# Reading a nanobody interface on a leucine-rich repeat protein

The surface this nanobody covers is made mostly of strands, with a few neighbouring loop residues, and mixes aliphatic, aromatic and polar side chains. It belongs to a putative leucine-rich repeat receptor-like protein kinase from fabids, possibly just one domain of it.

Target: MDNWKNMPPSWSGSDPCYEGWEGIKCTNSRVTSIALASMGLTGHLSGDIASLSELNTLILVGCGFNGPIPDDIGYLQELRYLSLNSNGFIGKIPPSIGNLSKLYWLDLADNQLNGPIPVSSGNTPGLDMLHQTKHFHFGKNKLSGHIPPQLFSSEMSLIHV

Starting nanobody: QVQLVESGGGLVQAGGSLRLSCAASGSIYSFEYMGWYRQAPGKERELVAAINLYDGSTYYADSVKGRFTISRDNAKNTVYLQMNSLKPEDTAVYYCAAGLAPDIVLYWGQGTQVTVSS

Structure prediction before any mutation:
Amino acid sequence: MDNWKNMPPSWSGSDPCYEGWEGIKCTNSRVTSIALASMGLTGHLSGDIASLSELNTLILVGCGFNGPIPDDIGYLQELRYLSLNSNGFIGKIPPSIGNLSKLYWLDLADNQLNGPIPVSSGNTPGLDMLHQTKHFHFGKNKLSGHIPPQLFSSEMSLIHV
Amino acid sequence: QVQLVESGGGLVQAGGSLRLSCAASGSIYSFEYMGWYRQAPGKERELVAAINLYDGSTYYADSVKGRFTISRDNAKNTVYLQMNSLKPEDTAVYYCAAGLAPDIVLYWGQGTQVTVSS
Repeated sequence: MDNWKNMPPSWSGSDPCYEGWEGIKCTNSRVTSIALASMGLTGHLSGDIASLSELNTLILVGCGFNGPIPDDIGYLQELRYLSLNSNGFIGKIPPSIGNLSKLYWLDLADNQLNGPIPVSSGNTPGLDMLHQTKHFHFGKNKLSGHIPPQLFSSEMSLIHV
Repeated sequence: QVQLVESGGGLVQAGGSLRLSCAASGSIYSFEYMGWYRQAPGKERELVAAINLYDGSTYYADSVKGRFTISRDNAKNTVYLQMNSLKPEDTAVYYCAAGLAPDIVLYWGQGTQVTVSS
């Protein structure tokens, strides 16, 4: 994730937890939150994001990110908020997002994502496995097919395509 | 994408009341909470009140609990902060905020000045 451009001016030095990086929160010297909105930031979201194993919040909204959403995002077992809306992300929604059992908020709207909304099959994960997620936002993309009925539960509140 | 427009600030005597309004427009489905932060001169911006736009649950800072009330009009995407029993220490610029949790803010308004005279 180090090919980012127009990073916040406060992002200096090598330790985001002690260098006062805007949009970064830490607990016990580990990055737990990345929240960046409308900052003019551009680049790719690398699978290296999965090395931030304590991350519970990943918000990259209204920026210039492009390229695919990495499959490795499914390793972020502590993730509760995932918002990548209003970028230029391409490719399919990674089925591995279905492994994020703590996920509360999923917003992938306003990108260039294509293909169907993934549902689980056999050993392959899917978004129907997200039993804690209250918000699914997929609108303004190039997705195909119907909203799978498997996404509905008694706790689901909002799905936008 | 999201614009937040505050109104209702001003000058008021101690013990008085004001009602702040904040109207949201744009990508209103990109956030779940709206609320109010304030910043007094020389101090850090602090959370005052927030409301969940879906279930109506509220949060209040201890310093304003019992005196301030946050509410919403879903039809107009607008939240209100009714500020009663105002004290000089409530003097600050009040910012409307929208985000995913009371402490996860994605969008800020420009702020409105509230001044409480003794």

All structures here are predicted, and every effect comes from comparing computed interfaces, not from measurement. Numbering is sequential along each chain. Residues belong to the nanobody unless assigned to the target. Each candidate is built on the best design so far, the reference, and compared with it.

## 1. Positions 29, 30 and 100

Problem: Is the p.Tyr29His, p.Ser30Leu, p.Leu100Ile candidate a stronger binder?

Solution: No, it is predicted to be weaker. In the reference, CDR1's Tyr29 makes a backbone hydrogen bond to target His137, Ser30 grazes the surface, and CDR3's Leu100 rests on target Ile59, Tyr81 and Trp105. The candidate cannot be placed reliably, and no single substitution can be blamed.

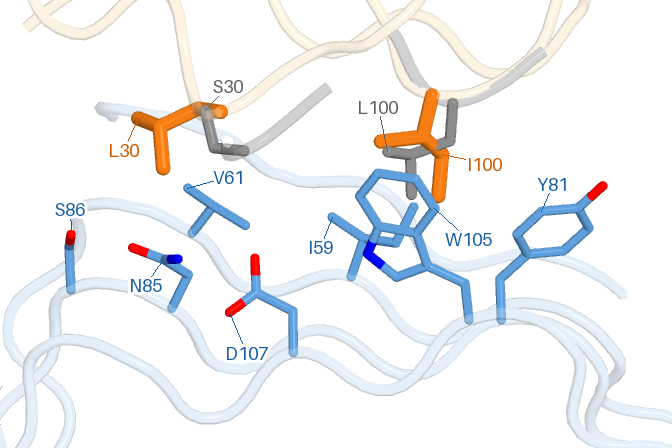
Substitutions p.Leu100Ile and p.Ser30Leu near target Ile59, Tyr81, Asn85 and Trp105, with old side chains gray, new ones orange and target residues blue. Throughout, dashed lines are the polar contacts of just the one model drawn; the discussion ignores those that don't recur across predictions.

## 2. Positions 31, 100 and 106

Problem: What happens to binding with p.Phe31Met, p.Leu100Tyr and p.Leu106Phe?

Solution: It likely goes down. Phe31 only brushes target Trp105, while CDR3's Leu106 lies against target Ala37 and Ile59. Replacing both leucines with rings may crowd the interface, but the pose is too uncertain to tell.

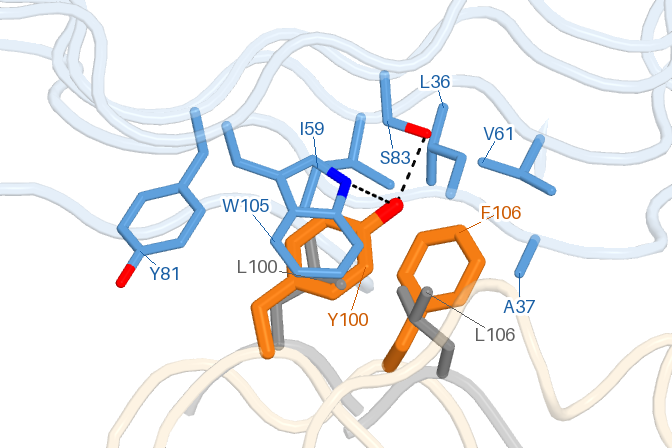
Substitutions p.Leu100Tyr and p.Leu106Phe near target Ala37, Ile59, Tyr81 and Trp105.

## 3. Position 29

Problem: How does p.Tyr29Ser change affinity for the target?

Solution: It probably leaves it unchanged, so the reference stays. Serine gives up the backbone bond to target His137 and the ring's contact with target His160, suggesting that neither matters much.

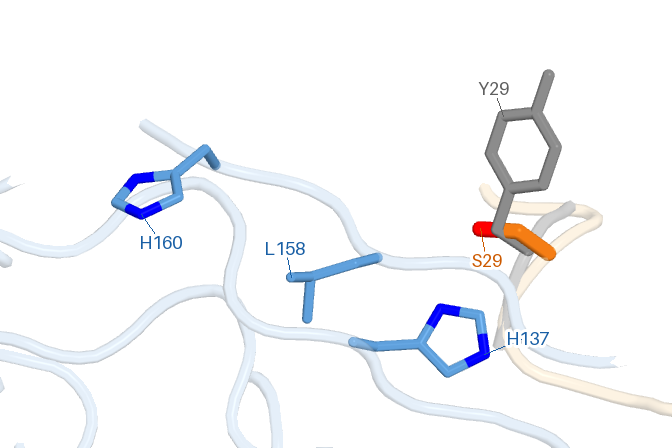
Substitution p.Tyr29Ser near target His137 and His160.

## 4. Position 100

Problem: True or false: the p.Leu100Phe candidate binds less tightly than the reference.

Solution: False; it is predicted to bind more tightly and becomes the reference. Phenylalanine meets the same target residues, Ile59, Tyr81 and Trp105, and its broad ring plausibly covers this largely aromatic patch better. Tyr54 also reaches target Trp105 and Tyr107 reaches target Ala37, while Ile104 leaves target Tyr81.

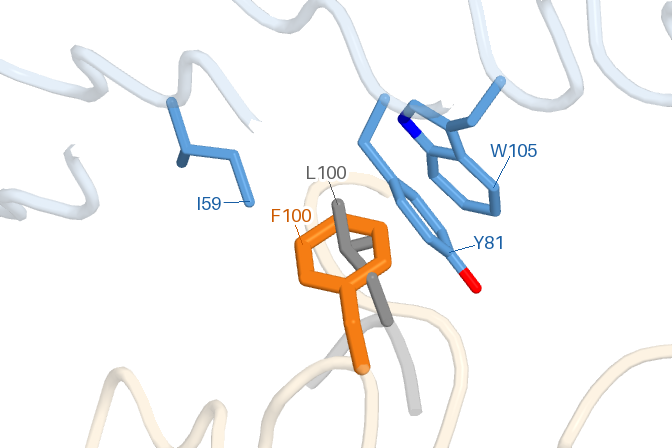
Substitution p.Leu100Phe near target Ile59, Tyr81 and Trp105.

## 5. Positions 32, 54 and 106

Problem: Does combining p.Glu32Gly, p.Tyr54Gly and p.Leu106Phe make a stronger binder?

Solution: No, a far weaker one is predicted, with no dependable pose. The glycines remove Glu32's hydrogen bond to target Tyr104 and the CDR2 ring that covers target Trp105, His135 and Leu158. Those losses, or extra bulk at 106, could be responsible.

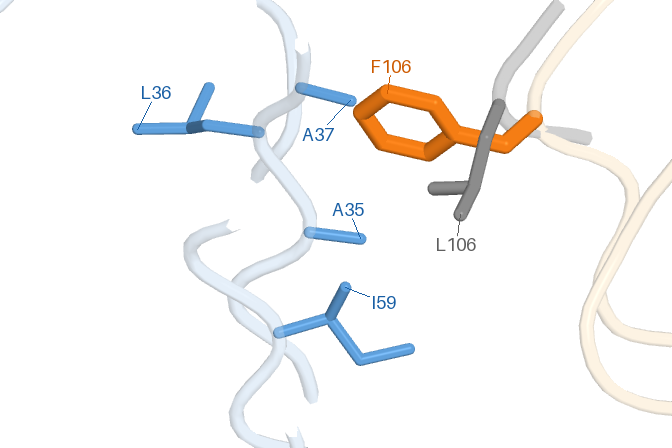
Substitution p.Leu106Phe near target Ala35, Leu36, Ala37 and Ile59.

## 6. Positions 30, 31 and 100

Problem: What happens to binding with p.Ser30Lys, p.Phe31Trp and p.Phe100Leu?

Solution: It likely falls sharply. Leucine surrenders the ring's advantage, yet it supported a pose in the starting design. This candidate has no settled placement, so enlarging the lightly touching CDR1 residues probably contributes.

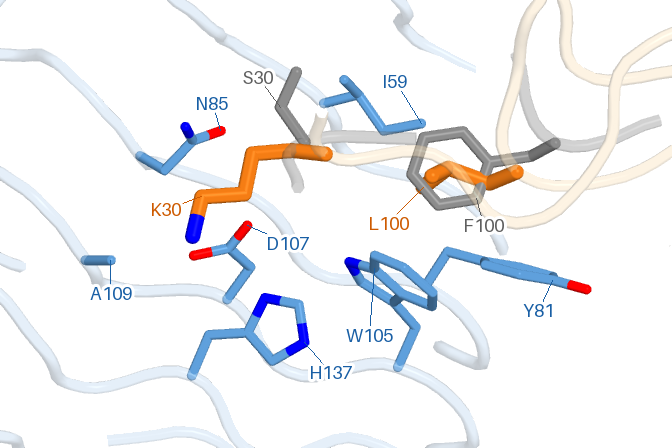
Substitutions p.Phe100Leu and p.Ser30Lys near target Ile59, Tyr81, Trp105 and Asp107.

## 7. Position 100

Problem: How does p.Phe100Ile change affinity?

Solution: It probably lowers it greatly. This substitution alone leaves the pose unresolved. Isoleucine is as hydrophobic as leucine but branches next to the backbone, so shape appears to matter against target Ile59, Tyr81 and Trp105.

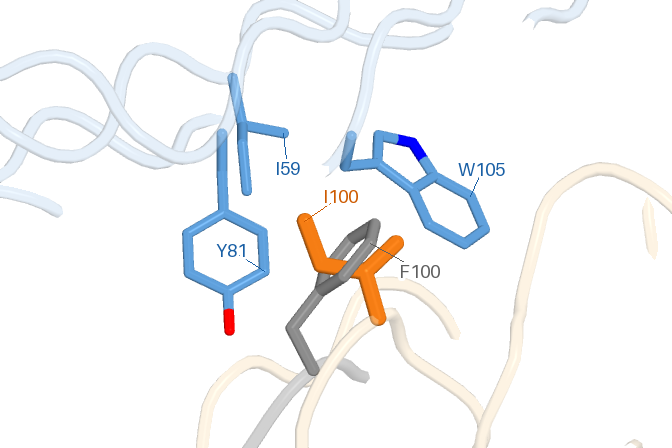
Substitution p.Phe100Ile near target Ile59, Tyr81 and Trp105.

## 8. Positions 29 and 100

Problem: True or false: the p.Tyr29Phe, p.Phe100Ile candidate binds less tightly than the reference.

Solution: True, far less tightly by prediction, and again without a trustworthy pose. Tyr29 only skims the target in this reference, and removing its hydroxyl does not offset isoleucine at 100.

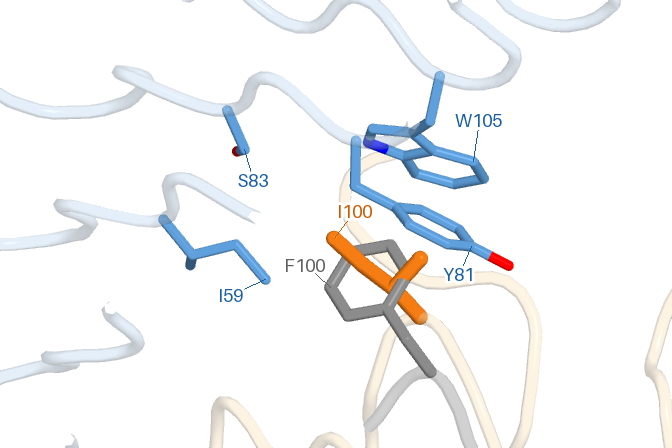
Substitution p.Phe100Ile near target Ile59, Tyr81, Ser83 and Trp105.

## 9. Positions 54 and 100

Problem: Is the p.Tyr54Asp, p.Phe100Val candidate a stronger binder?

Solution: No, it is modelled as weaker, and its placement is unclear. Both rings that lean on target Trp105 disappear. Valine shares isoleucine's branching, and aspartate brings charge to a largely nonpolar contact, so either could hurt.

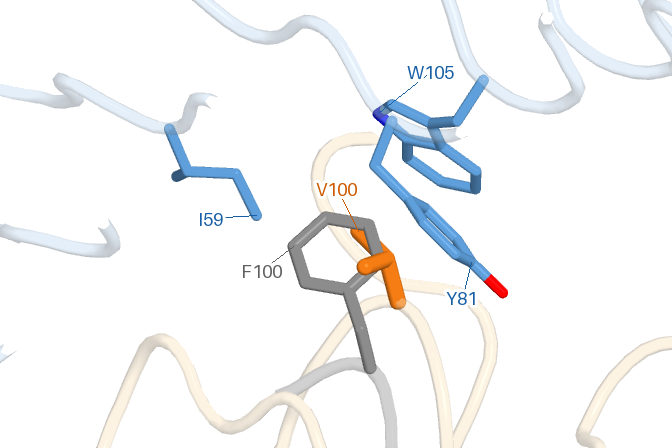
Substitution p.Phe100Val near target Ile59, Tyr81 and Trp105.

## 10. Positions 30 and 34

Problem: What happens to binding with p.Ser30Val and p.Met34Ile?

Solution: It likely goes up, and both substitutions are carried forward. Where serine grazed, valine sets its methyl groups against target Val61 and Asn85, and Tyr107 gains a hydrogen bond to target Ser38. Position 34 has no steady target contact before or after, though an indirect contribution remains possible.

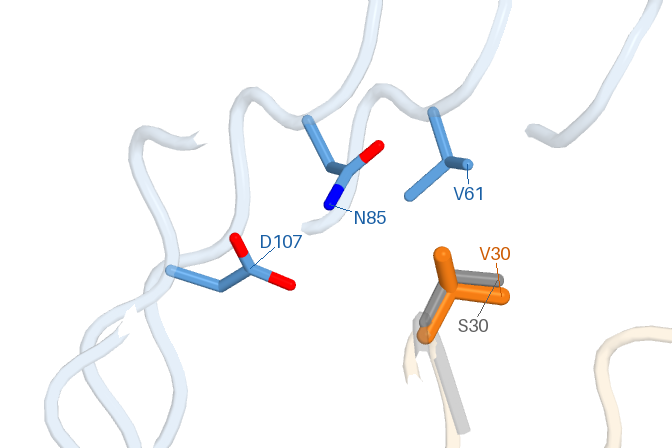
Substitution p.Ser30Val near target Val61, Asn85 and Asp107.

## 11. Position 54

Problem: How does p.Tyr54Phe change affinity?

Solution: It probably leaves it about the same, and tyrosine is kept. Phenylalanine still covers target Trp105 and His135 and adds target Leu158, while Leu106 reaches target Ala35. The hydroxyl seems dispensable.

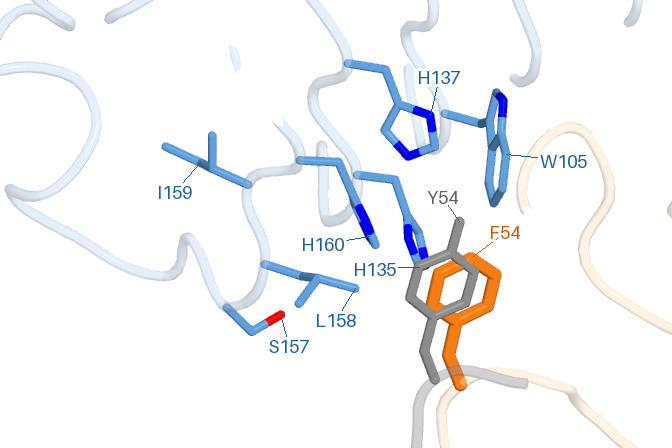
Substitution p.Tyr54Phe near target Trp105, His135 and Leu158.

## 12. Position 29

Problem: True or false: the p.Tyr29Glu candidate binds less tightly than the reference.

Solution: False; predicted binding is roughly equal, and the reference stands. Glutamate, like tyrosine, merely brushes target Trp105 and His137. Tolerance of both serine and a charge suggests a peripheral position.

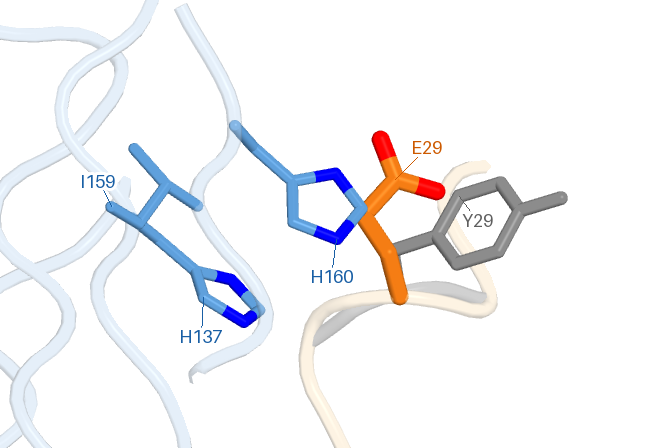
Substitution p.Tyr29Glu near target His137 and His160.

## 13. Positions 32 and 54

Problem: Do p.Glu32Met and p.Tyr54Asn give a stronger binder?

Solution: No, the computed binding is much weaker, with no reliable pose. Methionine cannot reproduce glutamate's hydrogen bond to target Tyr104, and asparagine lacks a ring to lay against target Trp105 and His135. Their separate costs are unknown.

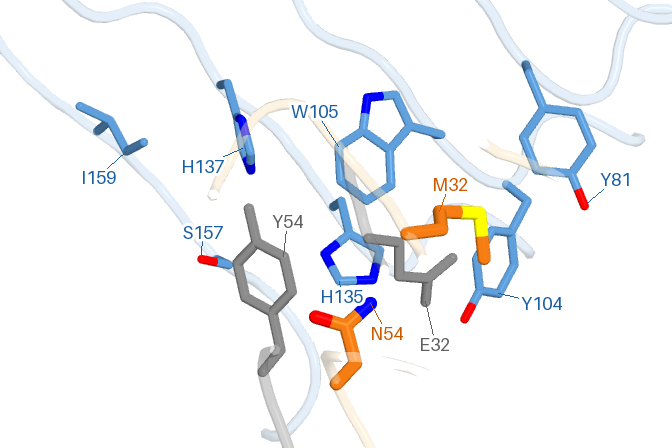
Substitutions p.Glu32Met and p.Tyr54Asn near target Tyr104, Trp105 and His135.

## 14. Position 31

Problem: What happens to binding with p.Phe31Val?

Solution: It likely rises, making this the reference. Both side chains only graze target Trp105, so the smaller one may help by letting neighbouring loops settle. The Ala101 backbone now hydrogen-bonds to target Tyr81 and Leu106 meets target Ala35, although Tyr107 loses its bond to target Ser38.

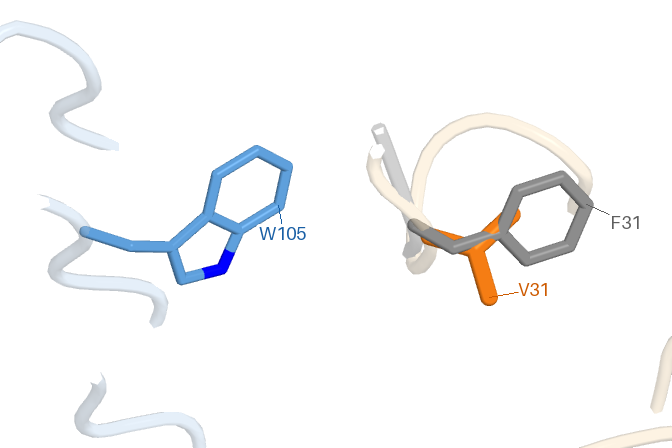
Substitution p.Phe31Val near target Trp105.

## 15. Positions 29 and 52

Problem: How do p.Tyr29His and p.Asn52Trp change affinity?

Solution: They probably lower it. Histidine touches as lightly as tyrosine did, and CDR2's position 52 makes no lasting target contact either way. Gln1 reaches target Ser38, but Ala101's bond to target Tyr81 disappears. The substituted residues' own contacts do not explain the decline.

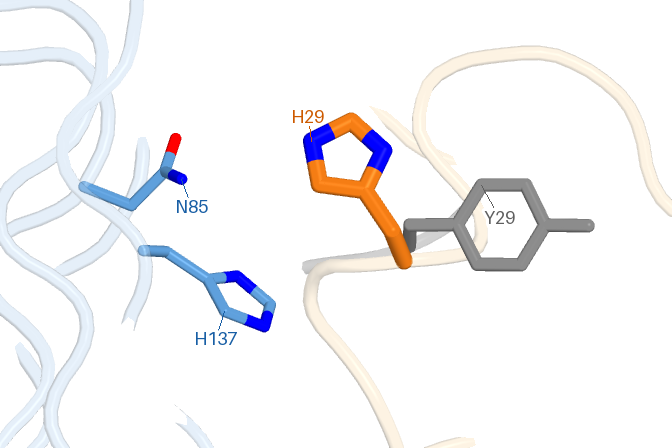
Substitution p.Tyr29His near target Asn85 and His137.

## 16. Positions 31 and 107

Problem: True or false: the p.Val31Trp, p.Tyr107Gln candidate binds less tightly than the reference.

Solution: True, according to the prediction. Tryptophan restores bulk at 31 without adding contact, and glutamine leaves target Ala37, only skimming target Ser38. Ala101's hydrogen bond is lost too. New contacts, including a salt bridge from Asp103 to target Lys25, apparently fail to compensate.

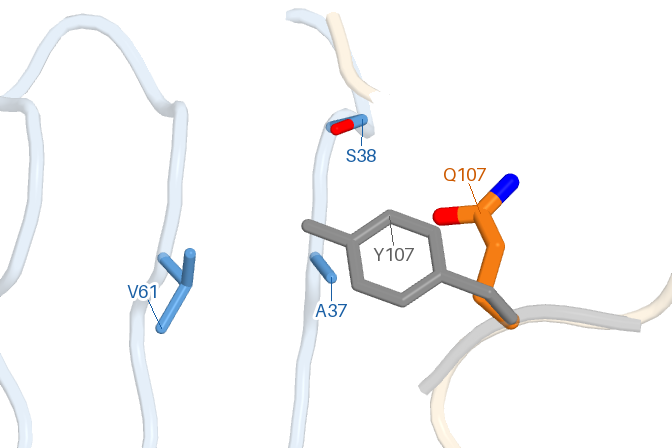
Substitution p.Tyr107Gln near target Ala37 and Ser38.

## 17. Positions 30, 54 and 103

Problem: Is the p.Val30Ala, p.Tyr54Lys, p.Asp103Glu candidate a stronger binder?

Solution: No, it is expected to be weaker. Alanine loses valine's fit against target Val61 and Asn85, and Ala101's bond goes. Lysine still lies along target Trp105 and His135, and Glu103 keeps the backbone bond to target Lys25. Lost packing at 30 is a plausible but unisolated cause.

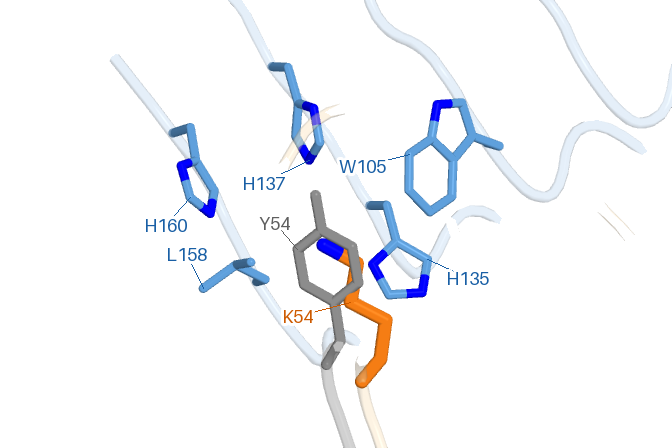
Substitution p.Tyr54Lys near target Trp105 and His135.

## 18. Positions 33, 52 and 102

Problem: What happens to binding with p.Tyr33Asn, p.Asn52Trp and p.Pro102Leu?

Solution: It likely goes up, and all three are kept. None steadily touches the target before or after, so they may act by reshaping the loops. Glu32 shifts from target Tyr104 to Tyr81, Ala101 trades its bond to target Tyr81 for packing, and Leu106 adds target Leu36. Trp52 also appears in candidate 15, so its own effect remains unclear.

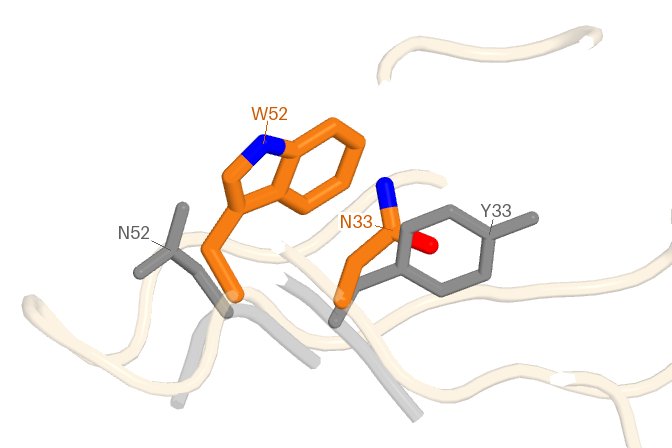
Substitutions p.Tyr33Asn and p.Asn52Trp, with no target residue close enough to draw.

## What this target wants

Candidate 18 is the overall best. It is predicted to bind far better than the starting nanobody, with moderate confidence in its interface.

Final nanobody: QVQLVESGGGLVQAGGSLRLSCAASGSIYVVENIGWYRQAPGKERELVAAIWLYDGSTYYADSVKGRFTISRDNAKNTVYLQMNSLKPEDTAVYYCAAGFALDIVLYWGQGTQVTVSS

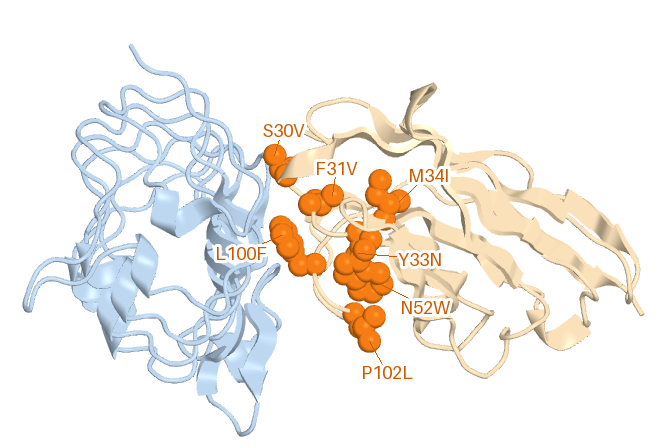
The final complex, with the target pale blue, the nanobody pale orange and side chains that differ from the start as orange spheres.

The predictions favor phenylalanine at 100, spanning target Ile59, Tyr81 and Trp105. Beside it, they favor retaining Glu32, which ends up hydrogen-bonded to target Tyr81, and an aromatic ring at 54 against target Trp105 and His135, although the candidates that remove these also change other positions.

The rest of CDR3 extends the modelled interface. Ala101 meets target Tyr81, Asp103's backbone bonds to target Lys25, and Ile104 lies against target Lys25 and Thr57. Leu106 covers target Ala35 to Ala37 and Ile59, with Tyr107 also on target Ala37.

In CDR1, the predictions favor compact valine at 31 and, alongside Ile34, at 30, while position 29 tolerates serine or glutamate. They argue most clearly against isoleucine at 100, and more tentatively against valine there, bulk at 30, 31 or 106, and stripping the ring from 54.